The target is a carrier domain-containing protein from Paenibacillaceae.

Target sequence: MIQLTKEQEIMGFLRKTIANLTENPALEQELEDDQLIQQAGMDSVRIIKLIVEIELNYEIAFDDDELLTENFATLKVIGEQINQKLGVSL

Starting binder, a nanobody numbered sequentially along its chain: EVQLVESGGGLVQAGGSLRLFCAASGFTFGDFIPAWLRQAPGKRREWVALIDYEGSTLYADSVKDRFTISRDNAKNTVSLQMNSLKPEDTAIYFCARINPNLGRLWGQGTQVTVSS

Structure prediction before any mutation:
Amino acid sequence: MIQLTKEQEIMGFLRKTIANLTENPALEQELEDDQLIQQAGMDSVRIIKLIVEIELNYEIAFDDDELLTENFATLKVIGEQINQKLGVSL
Amino acid sequence: EVQLVESGGGLVQAGGSLRLFCAASGFTFGDFIPAWLRQAPGKRREWVALIDYEGSTLYADSVKDRFTISRDNAKNTVSLQMNSLKPEDTAIYFCARINPNLGRLWGQGTQVTVSS
Repeated sequence: MIQLTKEQEIMGFLRKTIANLTENPALEQELEDDQLIQQAGMDSVRIIKLIVEIELNYEIAFDDDELLTENFATLKVIGEQINQKLGVSL
Repeated sequence: EVQLVESGGGLVQAGGSLRLFCAASGFTFGDFIPAWLRQAPGKRREWVALIDYEGSTLYADSVKDRFTISRDNAKNTVSLQMNSLKPEDTAIYFCARINPNLGRLWGQGTQVTVSS
């Protein structure tokens, strides 16, 4: 239950960042958790920029074998990746 | 074979400038996103800047407006112009390429030391 608040903060960060990267403010509220972000304007370059923003904001680093397009396909999957990096060392 | 080689590091006084260069061999930057990272003593490696093949850039907040990343596709190089350097910019600077399906490649790094 306490982790729900952390997960909501992660999802909010992702929505805001994607809205900025696509220059589409409406996406912050309209992007669904399981929607393919590629269909919302997130091409490979923007996905790389998102990964860098995540690593800077959370002070984490993804391993090379985690940098797969399917691991960053939806908000839900991206949130799972972040949770794993933040929780794995605990 | 596939390689990134950084150059241009050195010792500089605070407030000074340096320009770093990264040369790629075995591949062309045109298919990838080049970036600069740095690692200060006792700290984890952190992102500094990246540039896409359309020229759009992303900078860490701590270097924004002081550092400029550039690419030269004809020379297959990337550079980092560093102005108004501070002692906290002291680090080993690494050039990198990023591809979500191929992982990251980086060089051996070049030392930048900013004295107060």

All structures and binding effects described here are computed predictions, not measurements.

## Round 1: S56D

S56D replaces Ser56 in the binder's CDR2, which hydrogen-bonds to target Lys49. The edit reads as a predicted non-event for binding, and the starting sequence remains the working design. Asp56 makes no lasting contact, and the binder loses its Trp47 hydrogen bond to target Glu55 and its Leu58 contact with target Val52. A negative charge near the lysine evidently does not guarantee a salt bridge.

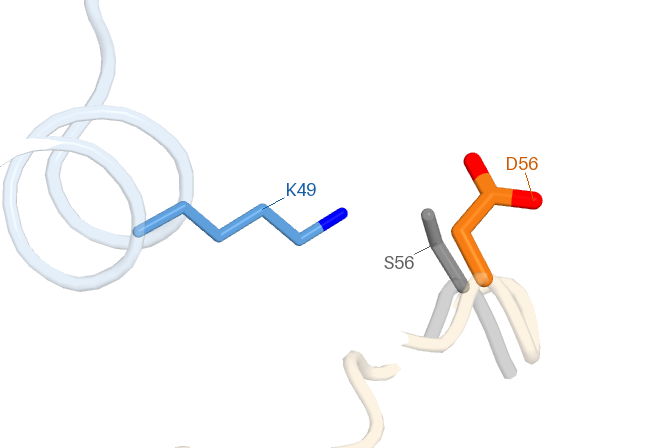
S56D beside target Lys49, with the old side chain gray, the new one orange and the target blue. Only one of the repeated predictions is pictured each time, with dashes for its possible hydrogen bonds; the text goes by what most predictions agree on, which may be fewer bonds.

## Round 2: L50T

L50T changes CDR2 Leu50, which rests against target Lys49. This edit is predicted to weaken binding and is discarded. The complex can no longer be modelled reliably; the shorter, polar threonine may cover the lysine's hydrocarbon stem less well.

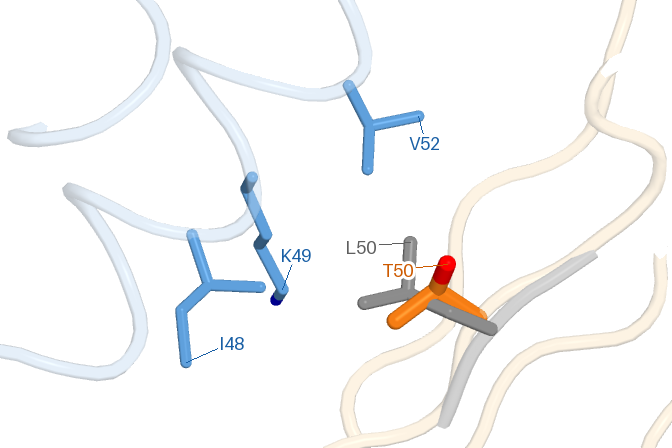
L50T superposed on the earlier pose, with target Ile48, Lys49 and Val52.

## Round 3: L50K, L58N, P100M, R104N

L50K and L58N replace binder leucines that both touch target Lys49, the second also reaching Val52 and Glu53. P100M replaces a CDR3 proline lying on target Ile48, and R104N an arginine that pairs with target Glu55 and touches Leu67. Per the model, binding moves sharply downward relative to the working design, which is retained. No dependable arrangement emerges. Repulsion between the new lysine and target Lys49 is one possible contributor.

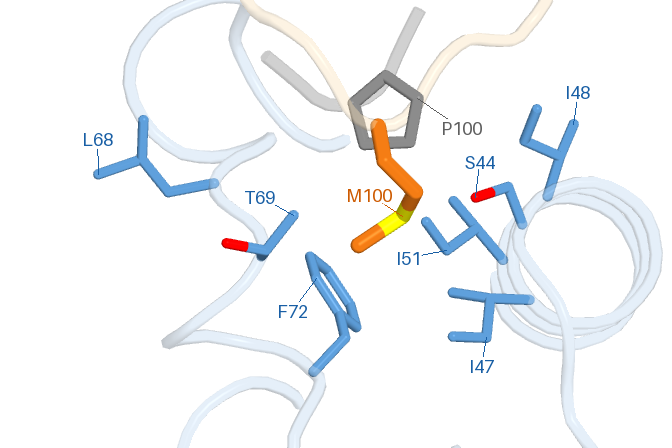
P100M among target residues including Ile47, Ile48, Ile51 and Phe72.

## Round 4: R104P

R104P removes the CDR3 arginine that meets target Glu55 and Leu67. It amounts to a predicted loss for binding and is dropped. The binder's placement becomes uncertain, plausibly because proline both lacks the positive charge and restricts the loop backbone.

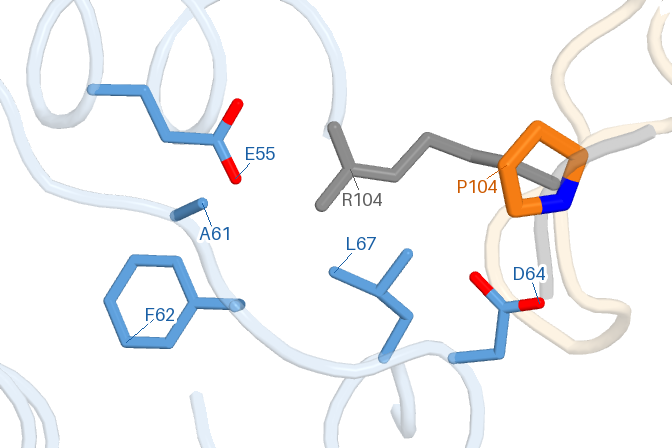
R104P with target Glu55, Phe62, Asp64 and Leu67.

## Round 5: G103Q

G103Q adds a side chain to CDR3 Gly103, which only grazes target Asp64 and Leu67. This edit is predicted to strengthen binding greatly and enters the working design.

Gln103 hydrogen-bonds to the backbone of target Leu67. Binder Leu102 gains contact with target Thr69, binder Trp106 hydrogen-bonds to target Asp64, and binder Arg104 switches its salt bridge from target Glu55 to Asp64. Binder Ile33 loses contact with target Ile48. The benefit probably reflects both the new bond and a resettling of CDR3.

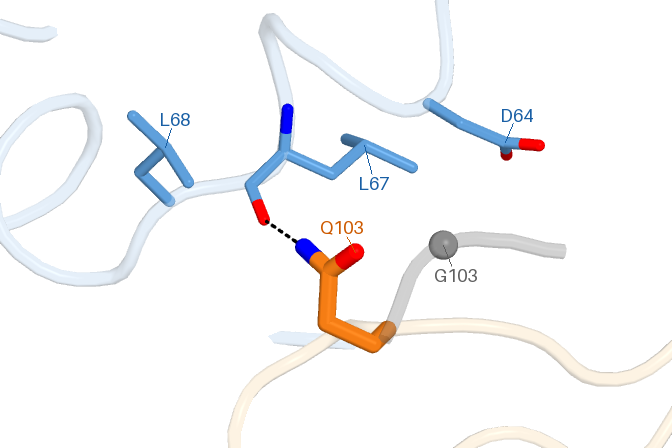
G103Q with target Asp64, Leu67 and Leu68.

## Round 6: D52Y, I98W, N101I, R104N

In the binder, D52Y removes a salt bridge to target Lys49, I98W enlarges a residue touching target Ile48, and N101I alters one that skims target Leu67 and Thr69. R104N replaces the arginine now engaging target Asp64, Leu67 and the Phe62 backbone. Modelled binding falls far below that of the working design, and the set is discarded. No reliable complex is found. Losing two salt bridges could explain this, as could tryptophan's bulk.

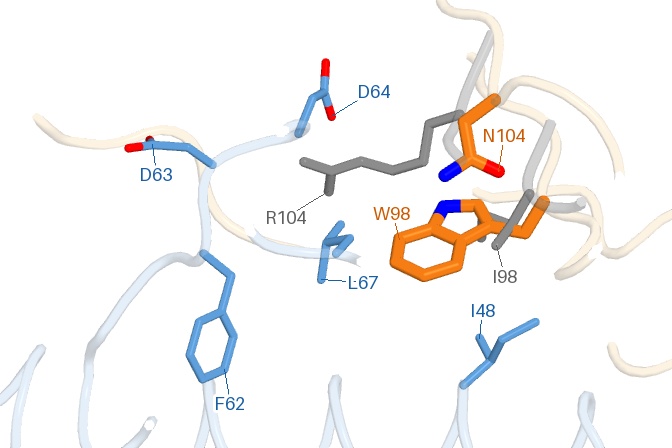
R104N and I98W superposed on the earlier pose, with target Ile48, Phe62, Asp64 and Leu67.

## Round 7: F32Y

F32Y adds a hydroxyl to CDR1 Phe32, which has no persistent target contact. The predicted effect on binding is negligible, and the working design is unchanged. Tyr32 likewise finds no steady partner on the target, which probably explains the indifference.

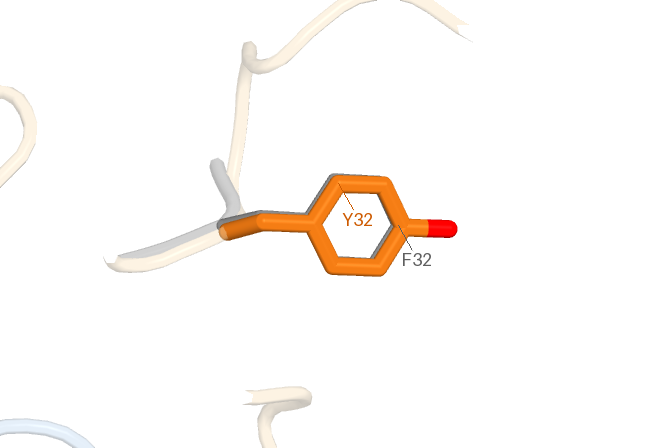
F32Y, with no target residue near enough to draw.

## Round 8: I33F, S56N, N101Y, L102Q

I33F enlarges a binder residue touching target Val45. S56N and N101Y alter marginal contacts, the first with target Lys49 and the second with target Leu67 and Thr69. L102Q replaces a CDR3 leucine nestled among target Ile47, Ile48, Ile51, Leu67 and Thr69. Together these edits are predicted to weaken binding severely, and none is kept. The binding geometry is unresolved. A polar amide would seem ill suited to that largely hydrophobic patch, although its effect is not isolated.

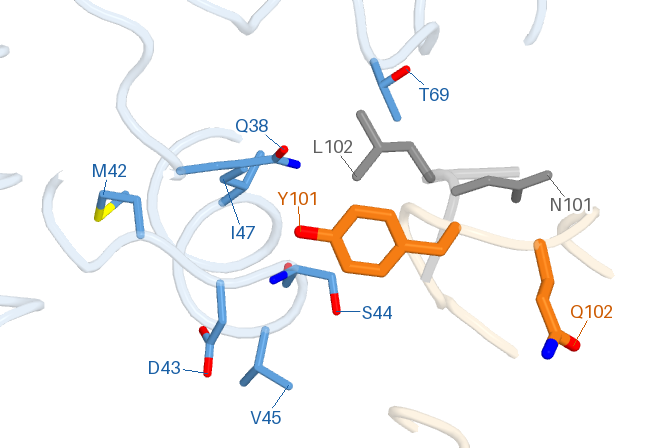
L102Q and N101Y superposed on the earlier pose, with target residues including Ser44, Val45, Ile47 and Thr69.

## Round 9: P34M

P34M replaces CDR1 Pro34, which makes no sustained contact with the target. Per the model, binding moves upward, and the edit joins the working design. Met34 also lacks a steady contact, but binder Ala60 now touches target Leu56, and binder Gln103 adds a hydrogen bond to the target Asp64 backbone. The effect appears indirect, perhaps through altered backbone geometry or packing within the nanobody.

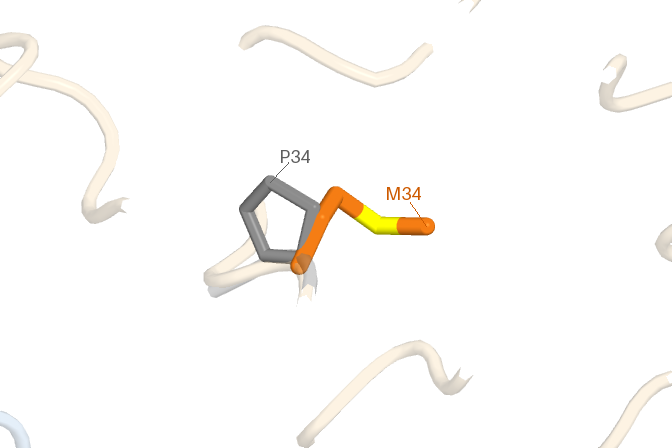
P34M, with no target residue within drawing distance.

## Round 10: I33V

I33V trims one carbon from CDR1 Ile33, which lies against target Val45 and Ile48. It registers as a predicted gain for binding and is carried forward. Val33 keeps both contacts, binder Leu58 gains target Val52 and Glu53, and binder Leu102 loses target Ile48. The smaller side chain may let the neighbouring CDR2 settle closer to the target helix.

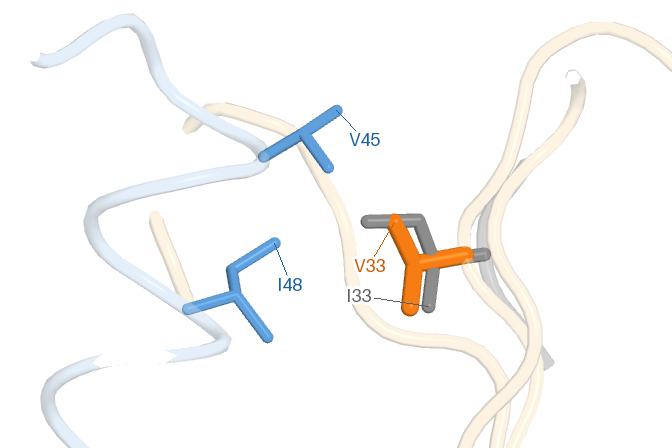
I33V with target Val45 and Ile48.

## Round 11: L50Y, Y53F, L58I, L102V

L50Y and Y53F alter CDR2 contacts with target Lys49 and Val45, respectively, and L58I alters one spanning target Lys49, Val52 and Glu53. L102V shortens the CDR3 leucine touching target Ile47, Ile51, Leu67, Thr69 and Phe72. These edits greatly weaken predicted binding and are rejected. The model cannot place the binder with confidence. All four positions stay largely hydrophobic, suggesting that shape matters at one or more of them.

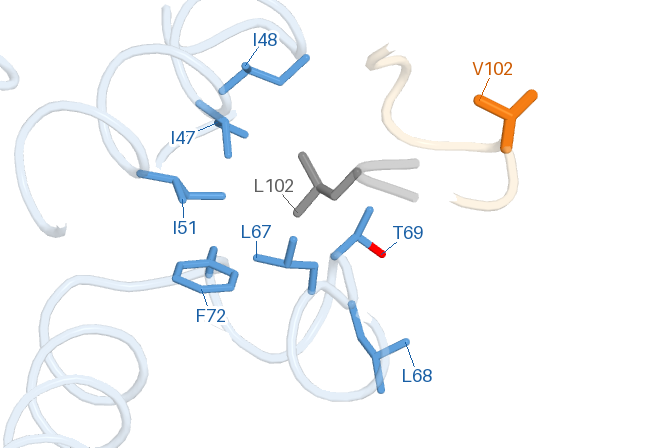
L102V superposed on the earlier pose, with target residues including Ile47, Ile51, Leu67 and Phe72.

## Round 12: R104K

R104K retains the charge of binder Arg104, which pairs with target Asp64, hydrogen-bonds to the Phe62 backbone and leans on Leu67. Relative to the working design, computed binding drops steeply, so arginine stays. Lys104 only brushes target Asp64 and Leu67, and binder framework Arg44 loses its contacts with target Glu59, Ile60 and Ala61. Charge alone appears insufficient; arginine's longer reach and multiple hydrogen-bond donors probably let it engage several partners at once.

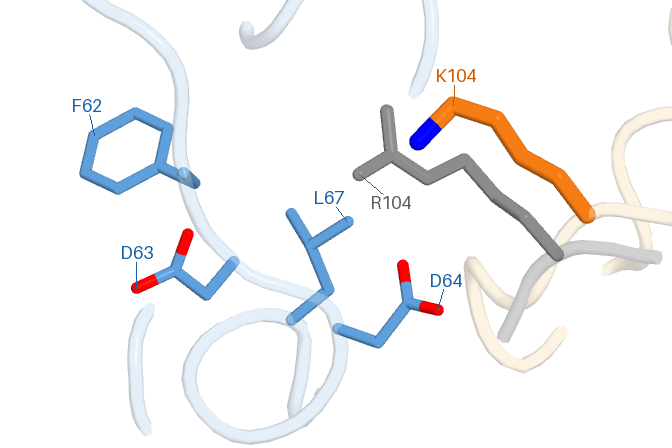
R104K with target Phe62, Asp63, Asp64 and Leu67.

## Round 13: Y53S

Y53S removes the ring of CDR2 Tyr53, which touches target Val45. The edit is predicted to be neutral for binding and is not adopted in this round. Ser53 has no stable target contact, suggesting that the ring contributes little.

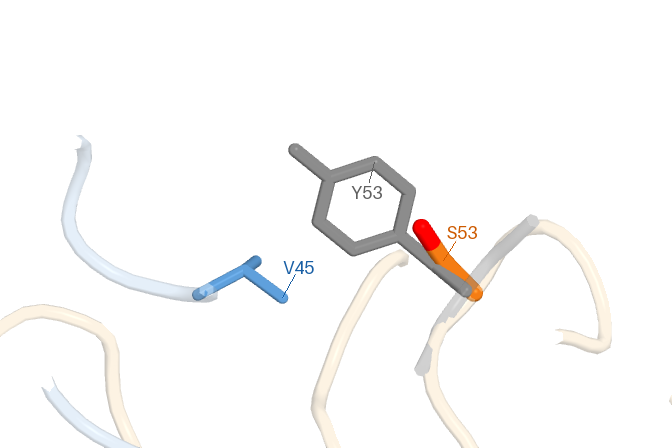
Y53S with target Val45.

## Round 14: F29I, F32Y, Y53S, I98V

F29I and F32Y change CDR1 residues without steady target contacts. Y53S removes the ring beside target Val45, and I98V shortens the CDR3 residue against target Ile48. The combination is predicted to strengthen binding, and all four edits enter the working design. Binder Val98 still touches target Ile48, while the other three make no lasting contact. Since F32Y and Y53S are each neutral alone, I98V or F29I may be responsible, but a joint effect is also possible.

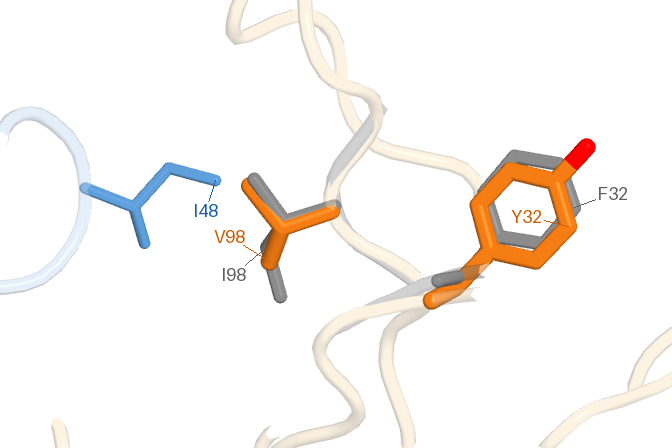
I98V and F32Y, with target Ile48.

## Round 15: R104N

R104N, now alone, replaces the binder arginine that contacts target Phe62, Asp64 and Leu67. Per the model, binding moves far downward, and the working design stands. Asn104 holds none of these contacts, while binder Leu102 exchanges target Ile47 for Leu68. The short, neutral amide presumably cannot reproduce arginine's network.

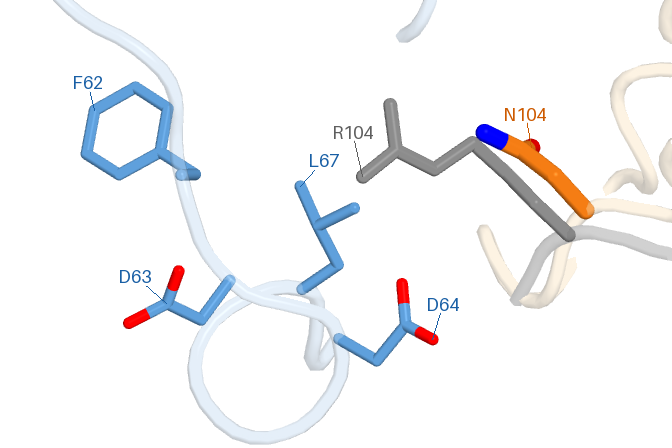
R104N with target Phe62, Asp63, Asp64 and Leu67.

## Round 16: S56Y

S56Y enlarges CDR2 Ser56, now in only glancing contact with target Lys49. The result is a predicted loss for binding, and serine is retained. Tyr56 lies against target Lys49, but binder Leu50 loses its contact with that residue. The ring may therefore displace a more useful interaction.

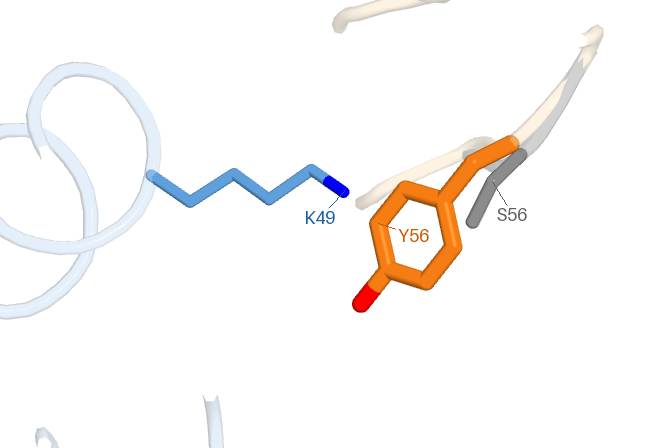
S56Y with target Lys49.

## Round 17: D52W, S56T, N101H, Q103L

D52W replaces the binder aspartate that pairs with target Lys49 and touches Val45. S56T and N101H alter faint contacts with target Lys49 and with Leu67 and Thr69, respectively. Q103L replaces the glutamine bonded to the backbone of target Asp64 and Leu67. These edits are expected to weaken binding drastically and are set aside. No trustworthy pose results. Lost polar interactions at binder positions 52 and 103 are a plausible cause.

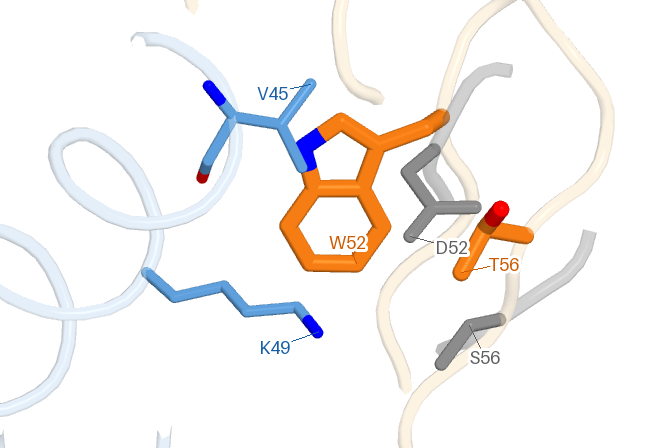
D52W and S56T with target Val45 and Lys49.

## Round 18: D52V, S56R, L58V, L102V

D52V, S56R and L58V change CDR2 residues around target Lys49: its salt-bridge partner, a marginal neighbour, and the leucine also touching target Val52 and Glu53. L102V shortens the binder leucine in the patch around target Ile51 and Phe72. Computed binding moves steeply downward, leaving the working design unchanged. The interface is too uncertain to describe. Shorter hydrophobic side chains and a more positive surface facing the lysine could both contribute.

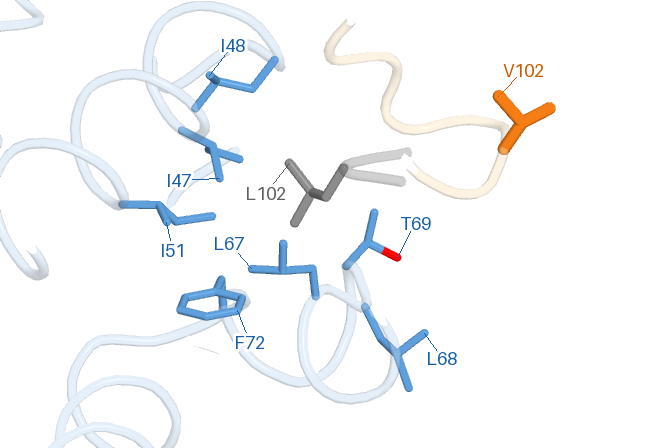
L102V superposed on the earlier pose, with target residues including Ile47, Ile51, Thr69 and Phe72.

## Round 19: V98L

V98L lengthens CDR3 Val98, which sits against target Ile48. This is a large predicted loss for binding, and valine is kept. Leu98 still touches target Ile48, so the contacts do not explain the result. Valine and isoleucine both branch at the β-carbon, a shape that may fit this site better than leucine's.

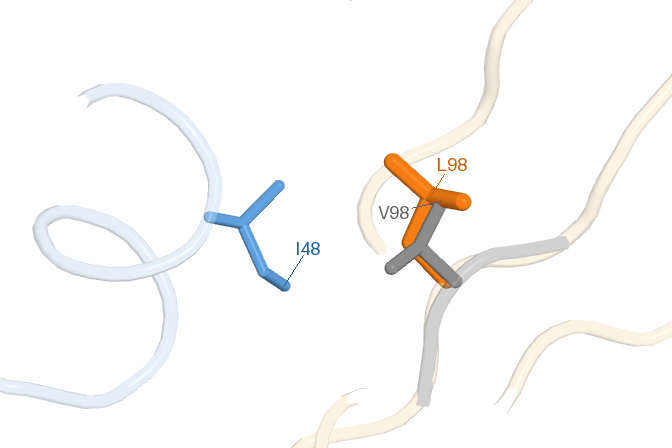
V98L with target Ile48.

## Final design and target preferences

The best design is the one from round 14, carrying F29I, F32Y, I33V, P34M, Y53S, I98V and G103Q. It is predicted to bind far better than the starting design, with a confidently modelled interface.

Final sequence: EVQLVESGGGLVQAGGSLRLFCAASGFTIGDYVMAWLRQAPGKRREWVALIDSEGSTLYADSVKDRFTISRDNAKNTVSLQMNSLKPEDTAIYFCARVNPNLQRLWGQGTQVTVSS

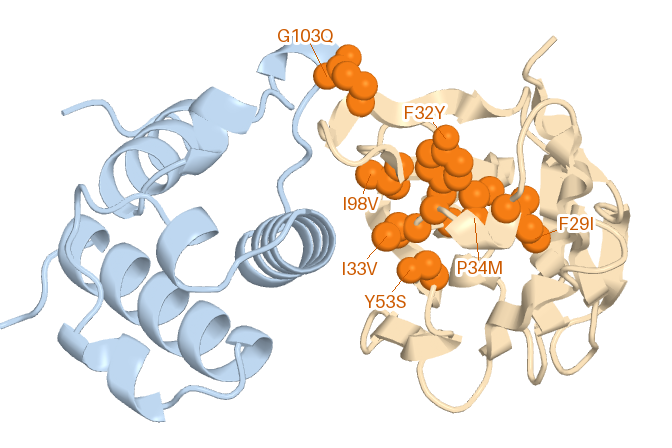
The final complex, with the target pale blue, the binder pale orange and side chains that differ from the start as orange spheres.

The predictions favor a polar network against target residues Phe62 to Leu67. Binder Gln103 bonds to the target backbone, while binder Arg104 and Trp106 converge on target Asp64. Beside them, binder Leu102 fills the hydrophobic patch around target Ile47, Ile51 and Phe72, although its importance is never tested alone.

Along the target helix from Val45 to Leu56, the favored binder offers compact valines at positions 33 and 98, leucines at 50 and 58, and Asp52 to pair with target Lys49. Framework Arg44, Trp47 and Ala60 extend the binder's contact surface, and its Met34 appears to help indirectly. Binder position 32 tolerates tyrosine, and position 53 needs no ring.

In the binder, the predictions disfavor replacing Arg104, even with lysine, and introducing threonine at 50, tyrosine at 56 or leucine at 98. They also disfavor every tested combination that replaces Asp52 or Leu102.